Side-chain replacements in a nanobody directed at a DUF4783 domain

The target was a DUF4783 domain-containing protein from a Bacteroidota bacterium.

Target sequence: MIIFYLAPGDKIKFYMGRVIKYLGVAILLGYGVSIWAEDGLPVLPGEVISAMKSGNASLLARYFNSSIELEIMGKDAIYSKSQAEMIMKDFFSKNSPVNFTVRFEGGPENARYAVGTLATSRGNYRVNILIKDNLIHQLRIDRE

Starting nanobody sequence: EVQLVESGGGLVQAGGSLRLSCVASGIISRMSIFAWYRQPPGNERDWVATITSLITLYADSVKGRFTVSRDNAKNTLYLQMNSLEPEDTATYYCWDVWREIWGQGTLVTVSS

The two are predicted to dock like this:
Amino acid sequence: MIIFYLAPGDKIKFYMGRVIKYLGVAILLGYGVSIWAEDGLPVLPGEVISAMKSGNASLLARYFNSSIELEIMGKDAIYSKSQAEMIMKDFFSKNSPVNFTVRFEGGPENARYAVGTLATSRGNYRVNILIKDNLIHQLRIDRE
Amino acid sequence: EVQLVESGGGLVQAGGSLRLSCVASGIISRMSIFAWYRQPPGNERDWVATITSLITLYADSVKGRFTVSRDNAKNTLYLQMNSLEPEDTATYYCWDVWREIWGQGTLVTVSS
Repeated sequence: MIIFYLAPGDKIKFYMGRVIKYLGVAILLGYGVSIWAEDGLPVLPGEVISAMKSGNASLLARYFNSSIELEIMGKDAIYSKSQAEMIMKDFFSKNSPVNFTVRFEGGPENARYAVGTLATSRGNYRVNILIKDNLIHQLRIDRE
Repeated sequence: EVQLVESGGGLVQAGGSLRLSCVASGIISRMSIFAWYRQPPGNERDWVATITSLITLYADSVKGRFTVSRDNAKNTLYLQMNSLEPEDTATYYCWDVWREIWGQGTLVTVSS
């Protein structure tokens, strides 16, 4: 289930990839076609979402900046891309993802932030991702 | 339980300056992302600026005139607004991205 929840004041964008039951507007007439024609581009790259859903640290790391701020369970530091990949691999091995749902996105087109819920075998986690120029600069994960 | 309270709004003539504050009632993580939004009378909220631990970002309409900063010791975010124009008239809100909470807003009125 995708919750349509955006920070007020952002230009509202319809997000694809979700078949979003987008409110139904696009569903009404020429529905599949209208969705493709009217939808804005997703803020997060689709592969980032897929990597989170599947626990694929290698795929996720393709989007890491060379230096990335990573916080897991209150412990934060700046890591290299390869260090962050190994940390995420360990996290996913201990917390097998079941689903990842983006709750809202905001910020300018070239530097977006997103908040989502990562459901795992060990419970739900709140995730915050900052993407600048299509690369993850910050990833924050803590218990929901 | 965390609350955000904006202050510092008021009436100012075009070309003037104001400094807005947003005080958080609880401890702010170094990694917290905060944003300033504004809602002009009769309009929707528009994004103004974002601040993270590493970068600051501004809407084109305010770039070069507005500066966002934070004082972690005081759990306070600031928005310095210089060279104000009548179109900057709005209620200004701070937004804690991680906690998904808004402040109550502070009104800025810029007269010509």

The site lay mainly on target strands, spanning acidic E69, E71 and D76, a largely hydrophobic patch of A111, Y113 and L130, and basic R103, R126 and R140. Both chains are numbered sequentially, without an antibody scheme. All structures and binding outcomes were predicted by computation, not measured. Each variant was compared with its parent, the best design up to that point.

The first variant, I33->R, replaced a binder CDR1 residue that packed against target Y113, L130 and Q138. Once arginine was introduced, predicted binding became far weaker. No reliable pose emerged, and a long, charged side chain probably suited this hydrophobic patch poorly.

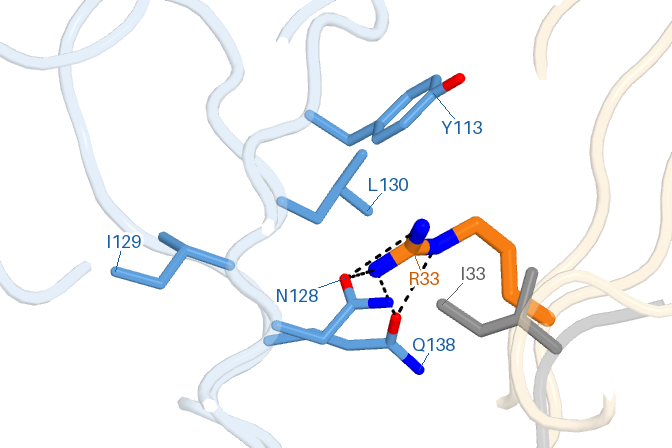
I33->R near target Y113, L130 and Q138, with the old side chain gray, the new one orange and target residues blue. Each close-up shows one of several predicted models, with close polar atoms joined by dashes; the text goes by what most predictions agree on, which may be fewer bonds.

S32->P and I33->A changed that isoleucine and the adjacent serine, which grazed target R140. The predicted result was much weaker binding, with no dependable pose. Proline may have constrained the loop, or alanine left a gap; the effects could not be separated.

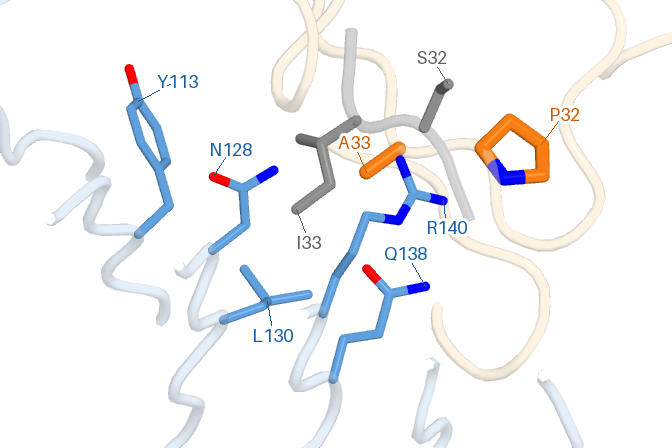
S32->P and I33->A near target Y113, L130 and R140.

In CDR2, S53->R replaced a serine hydrogen-bonded to target E69. Swapping in arginine left predicted binding about the same. It formed salt bridges with E69 and D76, but the pose shifted and binder I33 and T52 lost packing on target Y113 and L130, respectively, perhaps cancelling the gain.

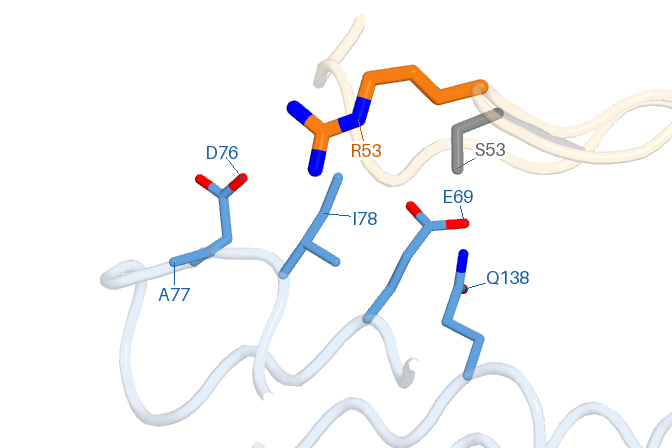
S53->R near target E69 and D76.

L57->I altered a CDR2 leucine resting on target P108 and A111. Variant and parent were predicted to bind about equally. Isoleucine kept only A111, suggesting that the P108 contact contributed little.

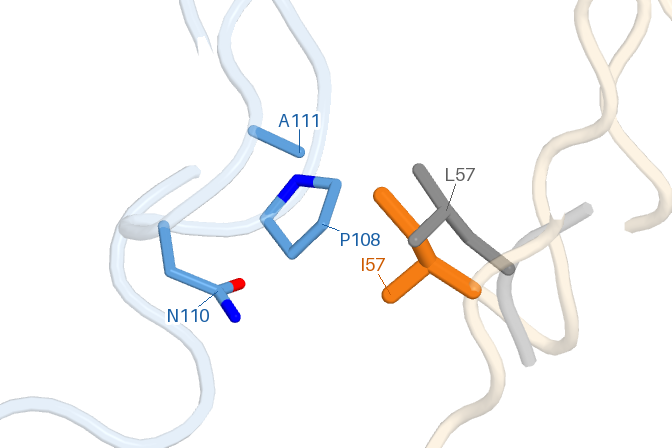
L57->I near target P108 and A111.

R30->N and T52->Y replaced a CDR1 arginine salt-bridged to target E69 and D76 and a CDR2 threonine packed on L130. Predicted affinity trailed that of the parent, and the pose was uncertain. Either the lost charge or the bulky ring could have been responsible.

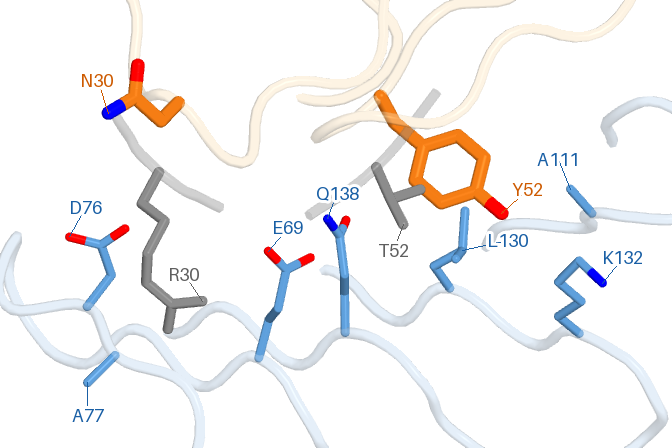
R30->N and T52->Y near target E69, D76 and L130.

T52->V and E100->N changed the same threonine and a CDR3 glutamate paired with target R103. With both introduced, the nanobody became a weaker predicted binder. No trustworthy pose was available to explain the loss or assign it to either replacement.

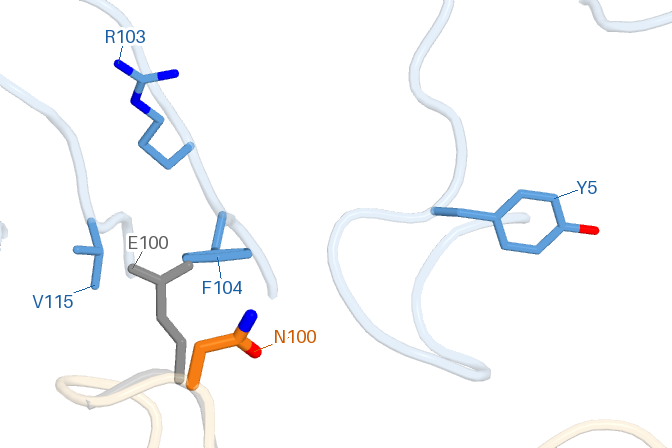
E100->N near target R103, F104 and V115.

I55->F replaced a CDR2 isoleucine that touched only target K132. Predicted binding improved, and this variant became the parent. Phenylalanine kept K132 and also reached A111 and L130, while binder L54 gained target H137 and binder W98 gained target I141. The larger ring probably covered hydrophobic surface that isoleucine had left open.

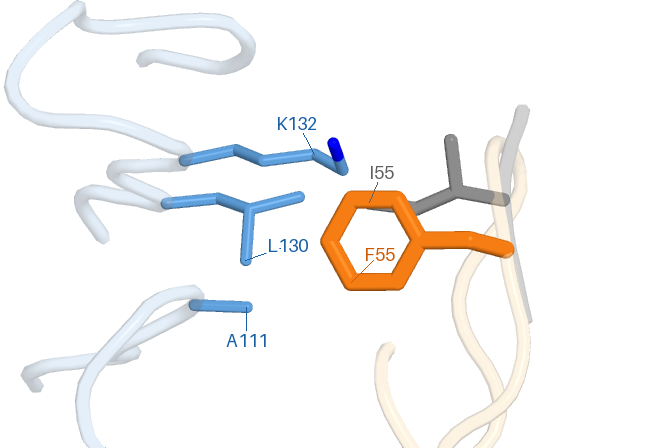
I55->F near target A111, L130 and K132.

M31->T replaced a CDR1 methionine lying against target E69, L70, E71, D76 and Q138. Swapping in threonine gave a stronger predicted binder, which was carried forward. Threonine gave up L70 but hydrogen-bonded to E71, with a backbone hydrogen bond to Q138. A compact hydroxyl-bearing residue appeared to suit these acidic surroundings better than methionine.

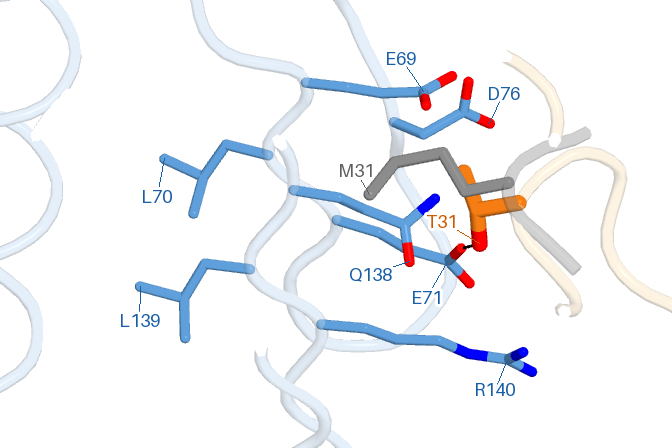
M31->T near target E69, E71, D76 and Q138.

T52->I and L54->V changed CDR2 residues packed on target L130 and H137, respectively. Against the parent, this variant was predicted to bind far more weakly. Isoleucine still met L130, but valine made no stable contact, the pose moved, and binder W98 lost target I141. Either replacement may have unseated the loop.

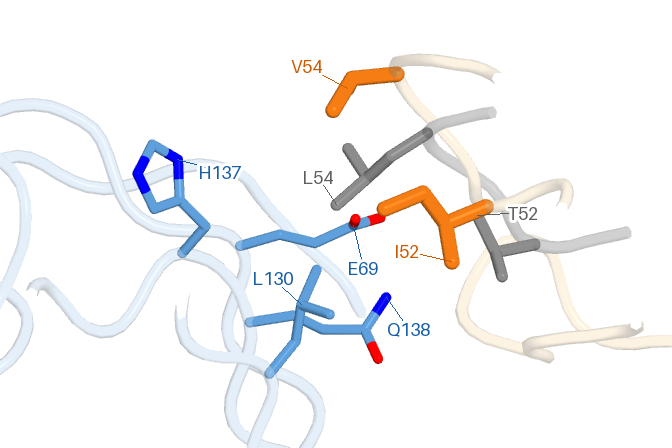
T52->I and L54->V near target L130 and H137.

In CDR3, R99->N and E100->Q replaced an arginine that brushed target R126 and a glutamate that, in this parent, paired with R103 and R126 and packed on V115. Predicted affinity exceeded that of the parent, and both replacements were retained. N99 still only brushed R126, while Q100 packed on F104 and made no salt bridges. Removing a positive charge near R126 may have helped, but neither replacement was tested alone, and the contacts did not clearly explain the gain.

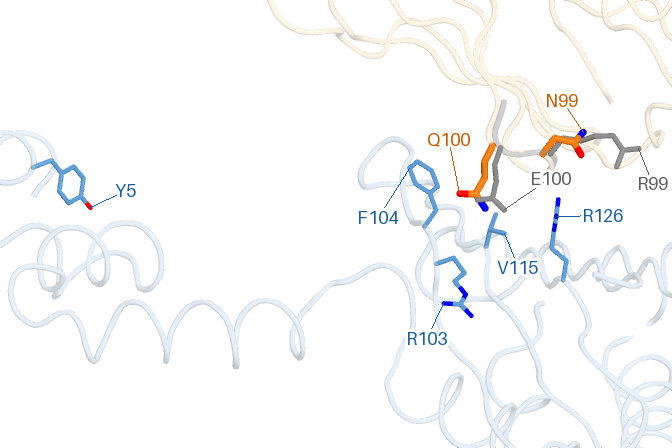
R99->N and E100->Q near target R103, F104 and R126.

S32->M and V97->E replaced a serine now hydrogen-bonded to target R140 and a CDR3 valine packed on Y113. Once they were introduced, predicted binding fell sharply and the pose could not be placed reliably. Crowding by methionine or a charge against the aromatic ring could each account for this.

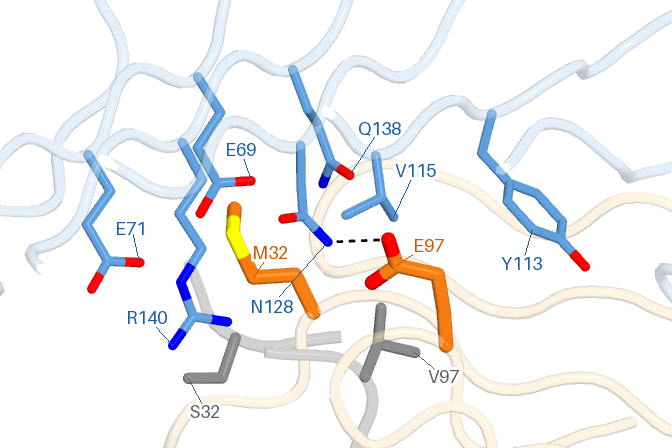
S32->M and V97->E near target Y113 and R140.

T52->V was then made alone, at the threonine touching target L130. The prediction was for weaker binding. Valine kept L130, but the pose shifted, and binder S29, R30 and S32 lost polar contacts with target E71, E69 and R140, respectively. Because valine closely matches threonine in shape, the hydroxyl may have helped position the loop.

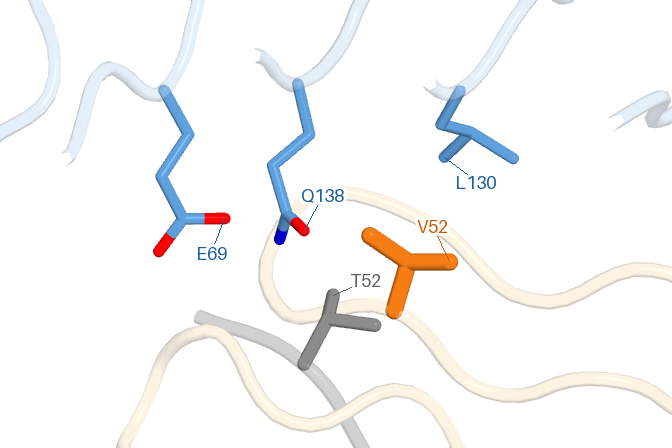
T52->V near target E69, L130 and Q138.

T31->N and L54->R replaced the threonine bonded to target E71 and a leucine then packed on E69 and H137. Swapping in the pair left a much weaker predicted binder. N31 hydrogen-bonded to E71 and D76, while R54 traded the leucine's packing for a hydrogen bond to the target S67 backbone. The added bonds may not have repaid the lost packing, though neither replacement was isolated.

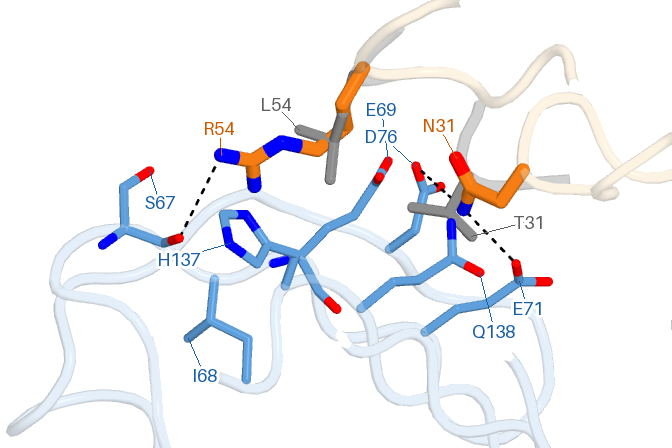
T31->N and L54->R near target S67, E69, E71, D76 and H137.

F55->I restored the original residue in place of the ring covering target A111, L130 and K132. This variant was predicted to bind less tightly than the parent. The pose shifted and isoleucine again touched only K132, supporting the inference that the ring's wider coverage mattered.

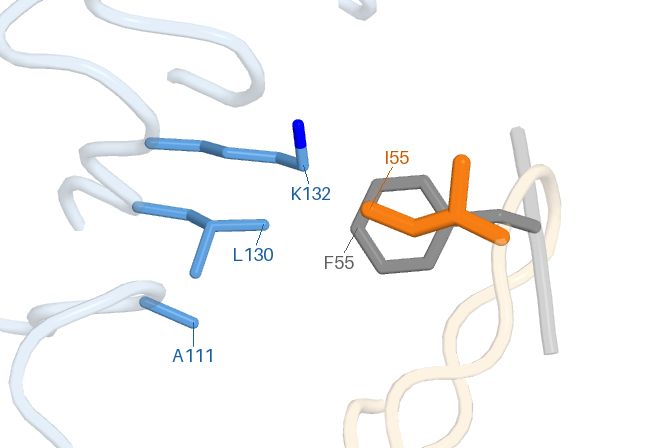
F55->I near target A111, L130 and K132.

T31->R replaced the threonine lying among target E69, E71 and D76. Predicted affinity fell far short of the parent's. Arginine formed salt bridges with E69 and D76, but the E71 hydrogen bond was gone and binder R30 lost E69. The adjacent arginines probably competed for the same acidic groups.

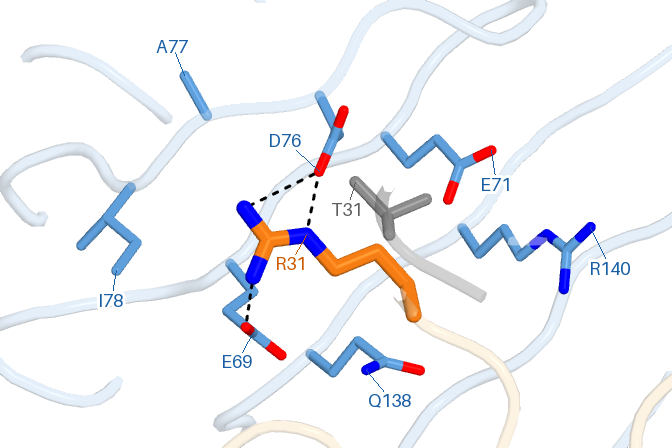
T31->R near target E69, E71 and D76.

S53->N replaced a serine that, in this parent, hydrogen-bonded to both target E69 and Q138. With asparagine introduced, predicted binding became weaker. It retained E69 but not Q138, and binder R30 again lost E69. Unlike the arginine tried here earlier, asparagine offered no salt bridge that might offset the disturbance.

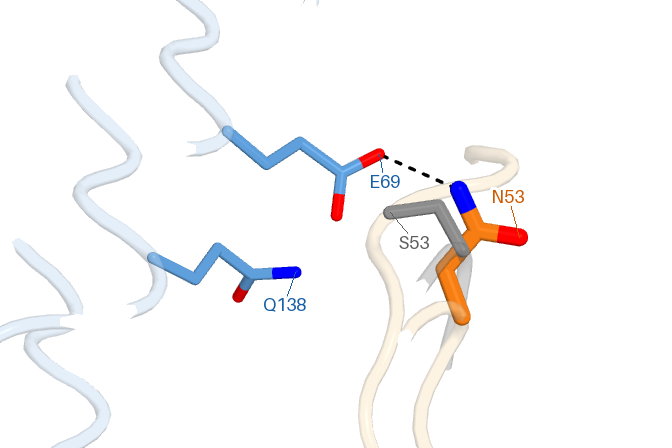
S53->N near target E69 and Q138.

The best design overall carried M31->T, I55->F, R99->N and E100->Q. It had a confidently modelled interface and was predicted to bind far better than the starting nanobody.

Final nanobody sequence: EVQLVESGGGLVQAGGSLRLSCVASGIISRTSIFAWYRQPPGNERDWVATITSLFTLYADSVKGRFTVSRDNAKNTLYLQMNSLEPEDTATYYCWDVWNQIWGQGTLVTVSS

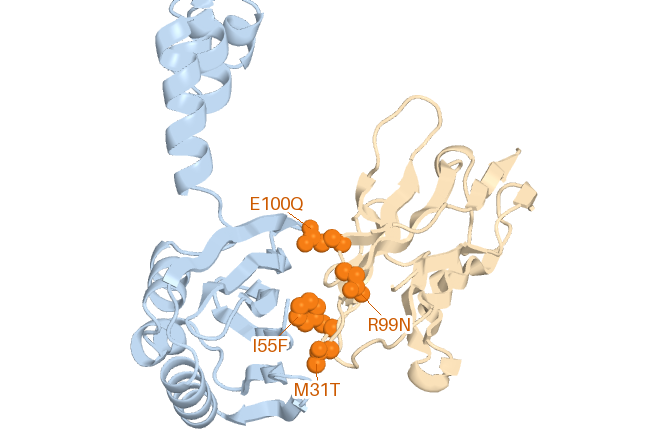
The final complex, with the target pale blue, the binder pale orange and side chains differing from the start as orange spheres.

At target E69, E71, D76 and Q138, the predictions favored a polar network of binder R30 with small hydroxyl-bearing residues: S29, T31 and S53. Over target A111, Y113 and L130, they favored an aromatic ring at binder 55, supported by hydrophobic I33 and V97, with threonine rather than valine at 52 and either leucine or isoleucine at 57. In CDR3, neutral amides at 99 and 100 were favored as a pair. Binder W95 on target F104 and W98 against R126, N128 and R140 also carried the modelled interface, although neither was varied.

The predictions argued against charge on the hydrophobic patch, a second arginine at 31 beside R30, and, less certainly because they changed only in pairs, replacing S32 or L54. Added salt bridges brought no predicted gain when they came at the expense of existing contacts.